Designing a minibinder against an FAD:protein FMN transferase

The target was a gammaproteobacterial FAD:protein FMN transferase, an enzyme that attaches flavin to other proteins. Its site combined exposed hydrophobic side chains, mostly on loops, with polar and charged neighbours.

Target sequence: MQKIISKRGLSLTFILVLVLSGCANNNNVEKYPFNFTGPTMGTSFTIKASQLPDSVKVNRLEKLIQKRLDEINQRMSTYISNSEVSFINSSRNAGATFISPELFKVLTQAEEISSLSDGAFDITVGPLVNLWGFGPDQMDNQAPTAEEIQQALRNVGYKNLFLHPRIKTLSKTLPDVAIDLSALAKGYAVDEVAKVLDGQGITDYMVEIGGELYLKGTNLQGENWRIAIEKPNAEKRELQMILAITDIAMATSGDYRNYFEKDGKRFSHTIDPKTGYPVTHKLASVTVLSDTSMKADAWATALMVLGPDQGYIIAEQQNLAVLFIVKTEQGFEERATPLFSEQTKLEQ

The 89-residue starting binder: DDDEDFGEDDDEEKEVKRAKKDVRELLKIGKNEFKELKERGLEDDPQILKYYREAVEHFIKNIEGLGSDDEEIKELLRELRDFKKKYLD

This is the structural model for those sequences.
């Protein structure tokens, strides 16, 4: 009765995880009691709930979600000049500075993943991103010089941040060290929106922001959520696989659509914080499953920096659920960690 | 409590001593931070002050959660609350 397959046209630049409608219904159009979409964080969000408690009013829930997203941006966005992160970045203070409990929690998680990834995840990478023209600055058609890269590197390294847990303060080793949370902010926002839904007694939902997901309970058909992973092909939109998963977060990092050209050369948008240069490995995308979308998002970024070989080693050591998709001369090759294979073979 | 380095009274005394050190350090940081805000012309920016209020309020609640009757902690907390009221509120 109902189509399950969603197909999108070519030429889209989405890194998109699709929620497929279950077919088995005489109702031709799938209608979620709550289906809220909008812009956020330079991308879009989609939130679906399979049922609402009688006490939940749709317009109020939408306002609560939007308020939470606005609060996160006011705290964590480098594009807002008086955000908490922007204030910290502008500080010339050699000593410790106060940070909010919320930001301290986020920075603590970022520090842990930076340590476990040997610095591949690095929230201090912003100066390098800006130098290569990926930040908020105007476009530049020339690659930076080796000298410019070395100068930016002096202010890059996660070990330049010191978190003081008893008093909830942050110290920077140098005033030009800057925090950029863009590599985990979408995942954090997904988790926080999920908490808003939980607080309303909603038990069956999907939260998606820019391809980052958290899934709880069941879809309209009472089944696990069906999530498509696309092939990392910039020119053609094809399905790599469909997952039936729930009660789990998922994040994807991809390098196949985001490149730029400077001085006649193509460069990845993924910067290696140790070298200051774009990565050169063949990892096209990485998908991470985790208990939180923030951890999945941060690990996806770390593994994209590490590449398919070192990334796989660390993913196994950390017992991460990861799918690597590697570009080869003959197409794409998958490599899944044991935990990913375990968590994606469950169908209910 | 089976801690051989510290008895039950020693554990409480150690935590109270650490709390006193933490409050003194936070007060020092707060004074230095406010001096920098003033030099930057930001001492009246309501959004910036909100970030500092949140941090200080959270810290006060944590120290109050110890439930200590120590007179120096009470005085240090008064000093911290006075700082918050004068500069952050």
């Amino acid at each position: 009765m109902q189509k399950i397959i969603s197909k999108r046209g070519l030429s889209l630049t989405f890194i998109l995880v699709l929620v497929l409608s279950g077919c088995a219904n005489n109702n031709n159009v799938e209608k979620y009691p709550f289906n809220f979409t909008g812009p956020t964080m330079g991308t879009s969000f989609t939130i679906k709930a399979s049922q609402l408690p009688d006490s939940v009013k749709v317009n109020r829930l939408e306002k609560l979600i939007q308020k939470r997203l606005d609060e996160i941006n006011q705290r964590m966005s480098t594009y807002i000049s008086n955000s908490e992160v922007s204030f910290i970045n502008s500080s010339r203070n050699a000593g410790a500075t106060f940070i909010s409990p919320e930001l301290f929690k986020v920075l603590t998680q970022a520090e842990e993943i930076s340590s476990l990834s040997d610095g591949a995840f690095d929230i201090t990478v912003g100066p390098l991103v800006n130098l290569w023209g990926f930040g908020p600055d105007q476009m530049d058609n020339q690659a930076p010089t080796a000298e410019e890269i070395q100068q930016a590197l002096r202010n890059v390294g996660y070990k330049n941040l010191f978190l003081h847990p008893r008093i909830k303060t942050l110290s920077k080793t140098l005033p030009d060290v800057a925090i950029d949370l863009s590599a985990l902010a979408k995942g954090y926002a997904v988790d926080e929106v999920a908490k808003v839904l939980d607080g309303q007694g909603i038990t069956d939902y999907m939260v998606e922001i820019g391809g980052e997901l958290y899934l709880k309970g069941t879809n309209l058909q009472g089944e696990n959520w069906r999530i498509a992973i696309e092939k990392p092909n910039a020119e053609k939109r094809e399905l790599q696989m469909i997952l039936a998963i729930t009660d789990i977060a998922m994040a994807t990092s991809g390098d196949y659509r985001n490149y730029f050209e400077k001085d006649g050369k193509r460069f990845s948008h993924t910067i290696d914080p140790k070298t200051g240069y774009p990565v050169t490995h063949k990892l096209a995308s990485v998908t991470v499953l985790s208990d939180t979308s923030m951890k999945a998002d941060a690990w996806a970024t770390a593994l994209m920096v590490l590449g398919p070989d070192q990334g796989y080693i660390i993913a196994e050591q950390q017992n991460l659920a990861v799918l690597f998709i590697v570009k080869t001369e003959q197409g794409f090759e998958e490599r899944a960690t044991p935990l990913f294979s375990e968590q994606t073979k469950l169908e209910q | 409590d089976d801690d051989e380095d510290f008895g039950e009274d020693d554990d409480e005394e150690k935590e109270v001593k650490r709390a006193k050190k933490d409050v003194r350090e936070l007060l020092k940081i707060g004074k230095n931070e406010f001096k920098e805000l003033k030099e930057r012309g930001l001492e009246d920016d309501p959004q910036i002050l909100k970030y500092y209020r949140e941090a200080v309020e959270h810290f006060i609640k944590n120290i109050e959660g110890l439930g200590s009757d120590d007179e120096e902690i009470k005085e240090l907390l008064r000093e911290l609350r006075d700082f918050k009221k004068k500069y952050l509120d």

The binder met the site mainly through its first two helices. All structures and effects on binding described here were predicted by a model, and none was measured in the laboratory. Substitutions always refer to the binder.

The first candidate was E54R + H58R, in helix 2. E54 had formed a salt bridge with target R75, while H58 lay against target P101 and K168. Predicted affinity fell sharply. R54 now faced R75 with a like charge and R58 kept only P101, so repulsion probably replaced attraction.

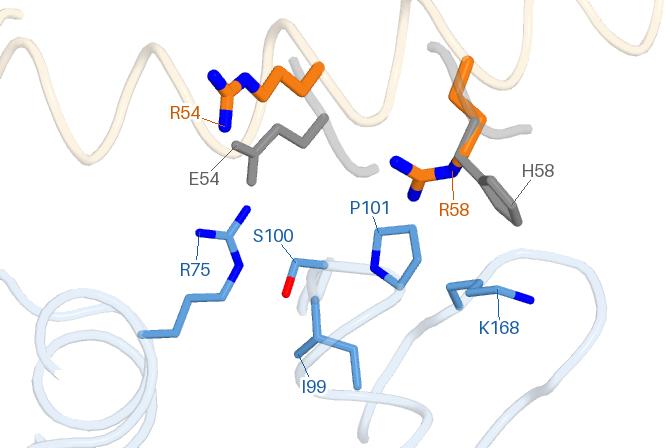
E54R and H58R near target R75, P101 and K168, with old side chains gray, new ones orange and target residues blue. Here and below, any dashes link polar atoms that lie close in one sampled model; the text follows the consensus of the predictions, so the two can differ.

In R18W + Y51L, the arginine had rested against the like-charged target R166, and the tyrosine had hydrogen-bonded to target Q74 and the backbone of Q74, N82 and E84. This was expected to be a much weaker binder. W18 still touched R166, but leucine has no hydroxyl, and the loss of those hydrogen bonds plausibly hurt.

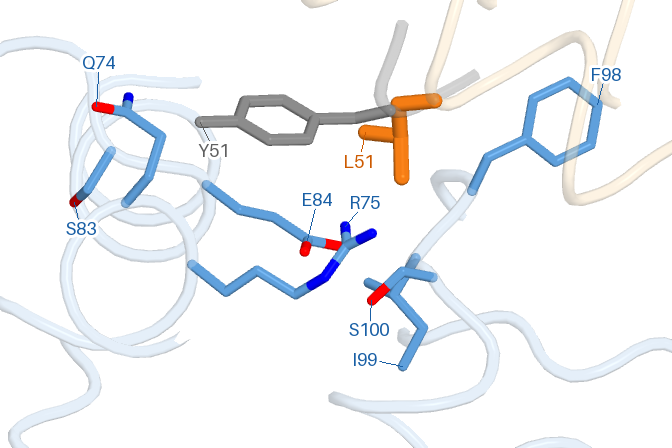
Y51L among target Q74, S83, E84, I99 and S100.

L26K + E33K changed two helix 1 residues, one touching target F98 and the other hydrogen-bonded to target N93 and T97. It was predicted to bind far worse. No reliable pose emerged, leaving it conjecture that lysine suited neither the aromatic ring nor the polar loop.

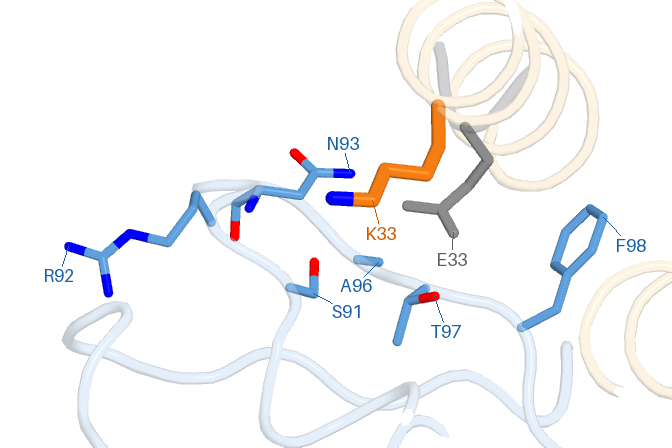
E33K, laid onto the earlier pose, near target N93 and T97.

R18L + E54Q replaced the residues facing target R166 and R75, respectively. Predicted affinity dropped steeply. L18 only grazed the target, and Q54 held R75 by a neutral hydrogen bond, probably a poor exchange for a salt bridge.

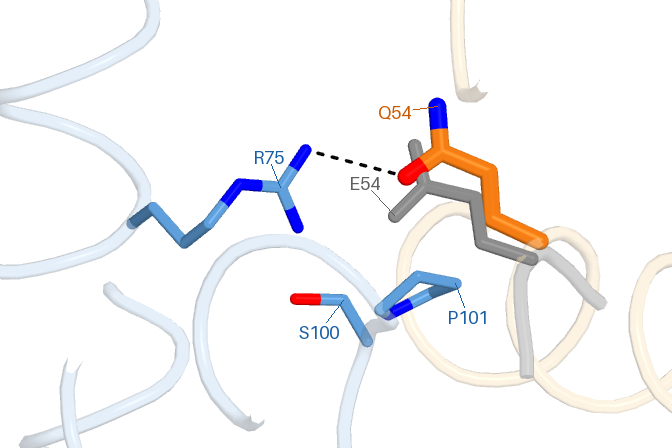
E54Q near target R75.

Next came R40N + E54N, where R40 had hydrogen-bonded to target S90 and E54 had paired with R75. The candidate was predicted to bind much worse. The model could not place it convincingly, though asparagine may have been too short for either partner.

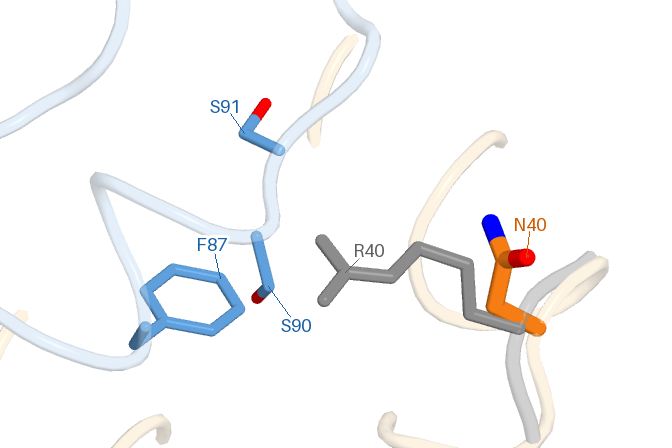
R40N, laid onto the earlier pose, near target F87 and S90.

R40Y + V56A altered the same partner of target S90, along with a valine that leaned on target F98. A far weaker binder was expected. Again the pose was uncertain, so neither substitution could be singled out.

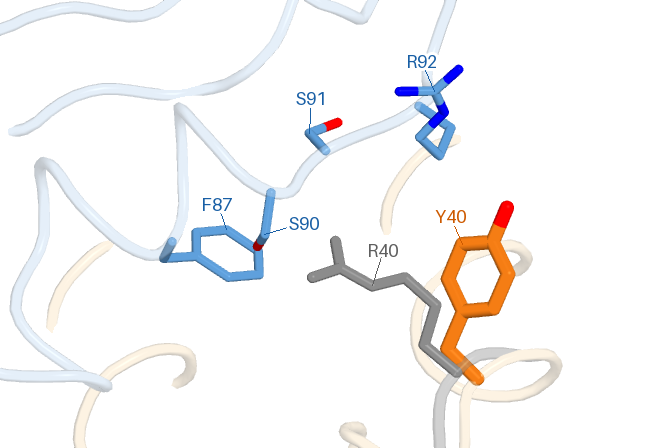
R40Y, laid onto the earlier pose, near target F87, S90 and S91.

With R18W + R40E, the arginines beside target R166 and S90 were both exchanged. Predicted affinity fell a long way. W18 stayed on R166, but E40 found no lasting partner and binder L42 left target F87. Arginine's reach and hydrogen-bond donors may have secured this edge.

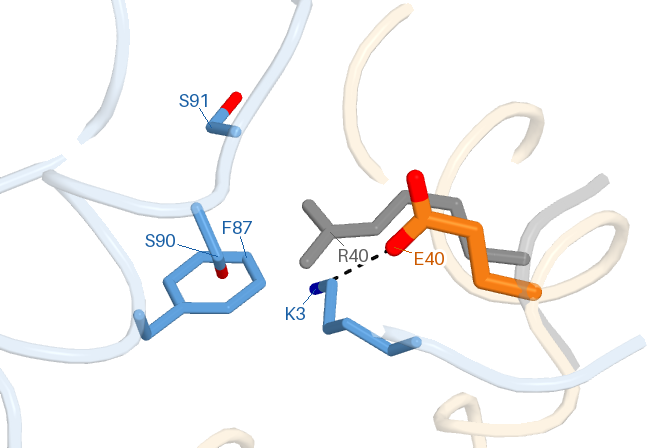
E40 of the R40E variant near target F87, S90 and S91.

L26R + E36D involved the leucine on target F98 and a glutamate hydrogen-bonded into the target's S91–N93 loop. The result was predicted to bind far worse. R26 still touched F98, though with a charge that might be costly to bury, while D36, a carbon shorter, scarcely reached the loop.

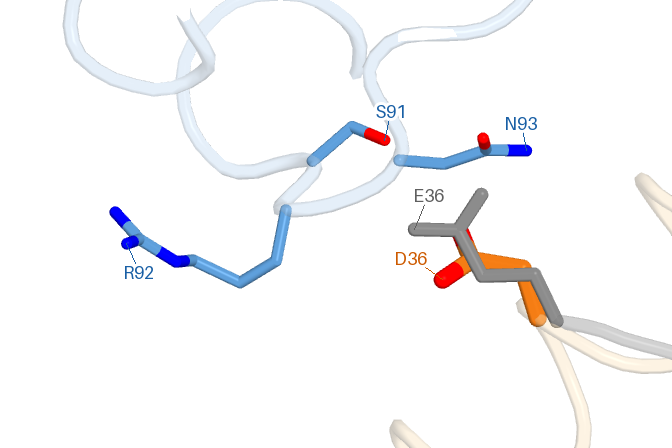
E36D beside target S91, R92 and N93.

In E15W + R40Y, aromatics replaced the salt-bridge partner of target R166 and the hydrogen-bond partner of target S90. Predicted affinity was much lower. There was no trustworthy pose to explain it, but every candidate lacking R40 had now fared badly.

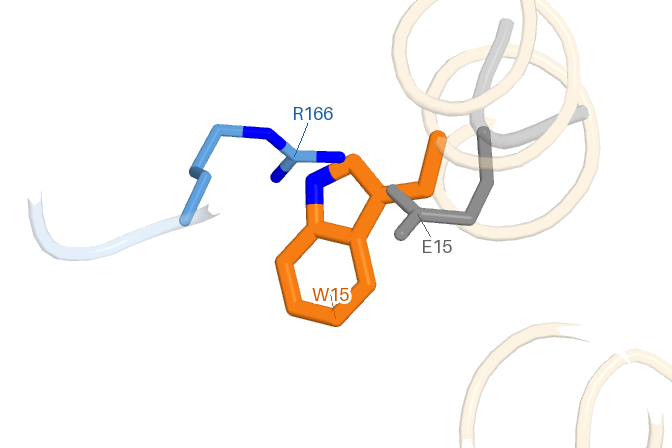
E15W, laid onto the earlier pose, near target R166.

L26A + I29V trimmed two helix 1 side chains, both touching target F98, with I29 also on target A96. Predicted affinity rose, and this became the running best. Both kept their partners, V29 added target T97, and binder E33 gained a hydrogen bond to the F98 backbone, although those to target N93 were lost. Smaller nonpolar groups perhaps let the helix settle against the loop.

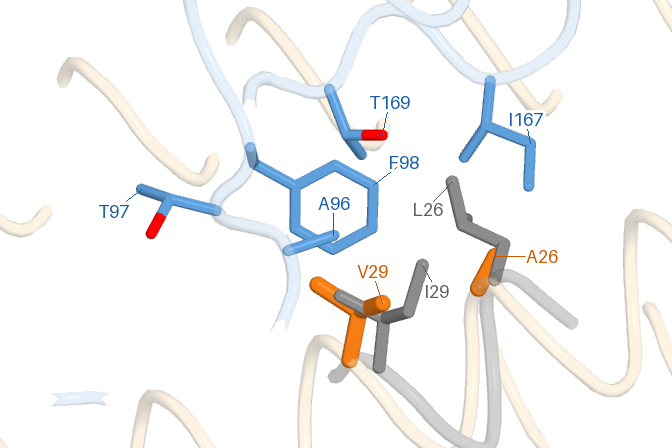
L26A and I29V against target A96, T97 and F98.

On that background came K50E + F59V. K50 had no persistent target contact, and F59 lay on target I167. This was expected to be a stronger binder, and it became the running best, with all four substitutions carried forward. The pose shifted: V59 met F98, binder E12 took over the R166 salt bridge from E15, and binder R18 moved from R166 to target H164. Removing the bulky ring may have allowed this rearrangement, though E50, still making no steady contact, could have helped through its charge.

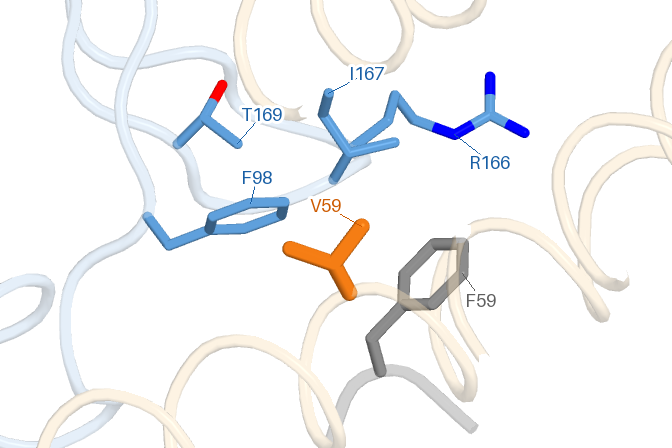
F59V near target F98 and I167.

Y51R + A55I changed the tyrosine hydrogen-bonded to target Q74 and an alanine against target F98 and I99. Predicted affinity fell heavily. R51 made backbone hydrogen bonds but brought positive charge close to target R75, and I55 extended to target S100 while binder E25 lost its contacts. Repulsion, crowding or both may have been responsible.

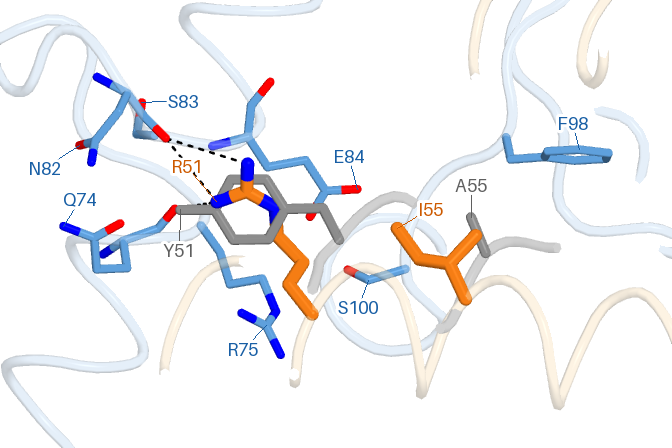
Y51R and A55I near target Q74, R75, E84, F98 and S100.

In D22T + E33H, the aspartate had touched target A96 and H164, and the glutamate had lain on target F87 and hydrogen-bonded to S91 and T97. Predicted affinity was essentially unchanged, so the running best stood. T22 touched H164 and I167, while H33 kept F87 and bonded to target S90 and the S91 backbone. The new contacts apparently compensated for the old, suggesting that neither charge was essential.

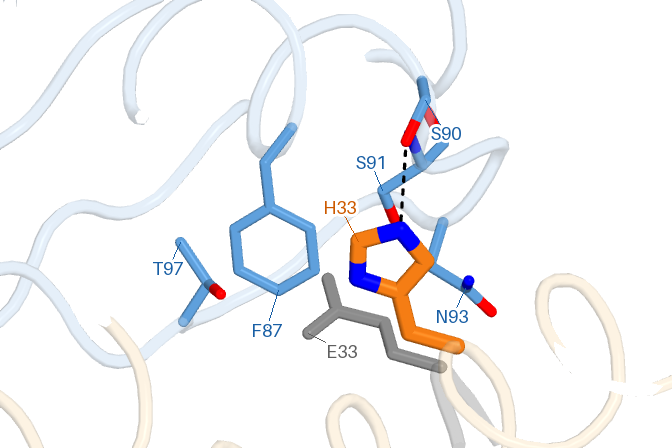
E33H among target F87, S90, S91 and T97.

A55G + N62G removed the methyl on target F98 and I99, and an asparagine that touched target R166 and hydrogen-bonded to the I167 backbone. It was predicted to bind about as well and was not kept. Both glycines made only faint contact, but new packing, including binder H58 on target F104, may have offset that.

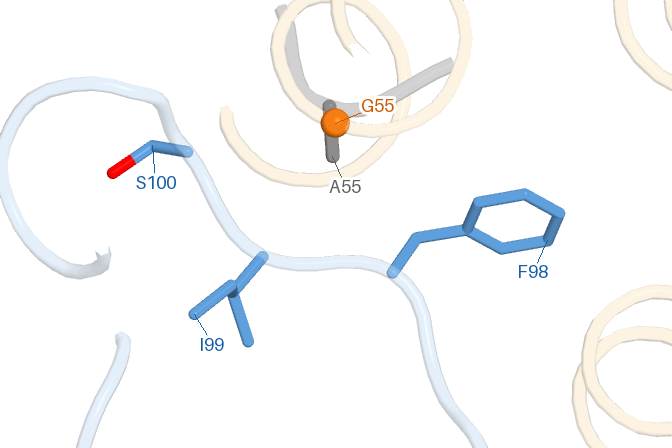
A55G near target F98, I99 and S100.

D45T + E54Q replaced a loop aspartate hydrogen-bonded to target N82 and the glutamate paired with target R75. A much weaker binder was expected. T45 hardly reached N82, and Q54 again offered R75 only a hydrogen bond, so both polar anchors were probably weakened.

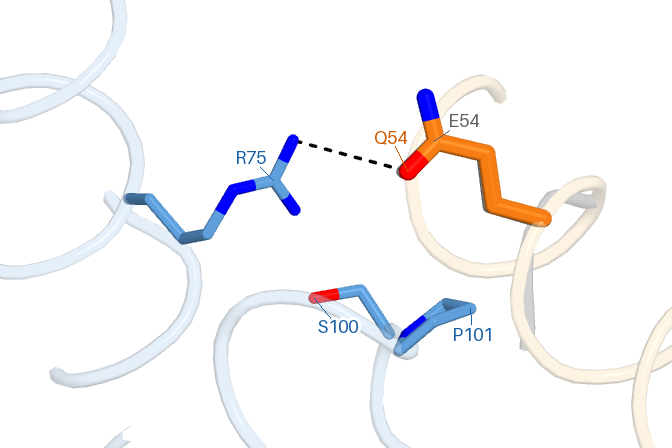
E54Q beside target R75.

For V23A + L66H, the valine had rested on target I167, and the leucine had just brushed R166 and I167. Predicted affinity fell markedly. Neither new residue held a contact, and binder R18 moved from target H164 back toward R166. Losing nonpolar cover around I167 may have unsettled the shifted pose.

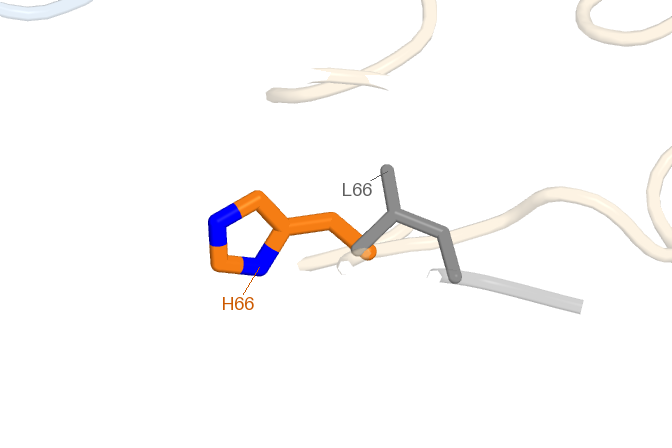
L66H, with the old binder laid onto the new pose and no target residue close enough to draw.

E15Q + E54D changed a glutamate at the fringe of target H164 and P165, and the one bridging to target R75. It was predicted to bind worse, though less drastically than the other E54 variants. Q15 made a backbone hydrogen bond to H164 and D54 kept the salt bridge, but the binder's V23–I167 and E33–T97 contacts vanished. The shorter acid might have tugged the binder out of place; the contacts did not settle this.

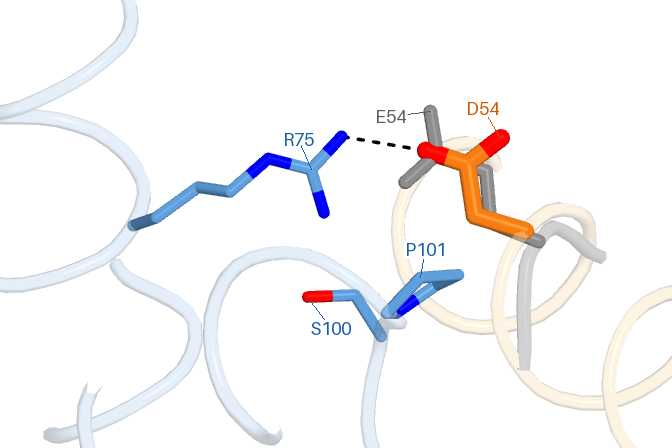
E54D near target R75.

The best design overall was therefore L26A + I29V + K50E + F59V, expected to be a far stronger binder than the start, with a confidently modelled interface.

Its sequence: DDDEDFGEDDDEEKEVKRAKKDVREALKVGKNEFKELKERGLEDDPQILEYYREAVEHVIKNIEGLGSDDEEIKELLRELRDFKKKYLD

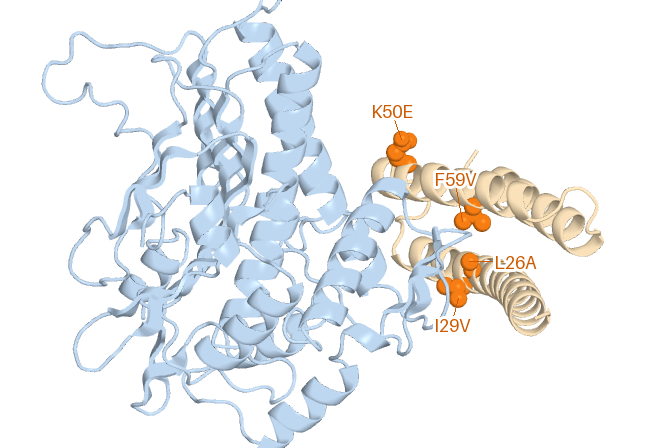
The final complex, with the target pale blue, the binder pale orange and side chains that differ from the start as orange spheres.

Because substitutions came in pairs, the lessons about single positions remained inferences. The predictions favored a nonpolar centre over target F98 and F87, built from binder A26, L27, L37, I48, Y52, A55, V56, V59 and L80, with V23 on target I167. Modest side chains suited binder positions 26, 29, 55 and 59, whereas candidates with a positive charge at 26 or isoleucine at 55 fared badly.

Around that centre, the predictions favored polar groups with enough reach: binder E54 for target R75, Y51 for Q74, D45 for N82, R40 for S90, E36 for the R92–N93 loop and, in the final pose, E12 for R166. Binder positions 22, 33 and 62 seemed more forgiving, although lysine at 33 appeared in a poor candidate. The changes to avoid were placing positive charge near target R75, shortening or neutralizing the anchoring acids, replacing binder R40 or Y51, and stripping the nonpolar cover from target I167.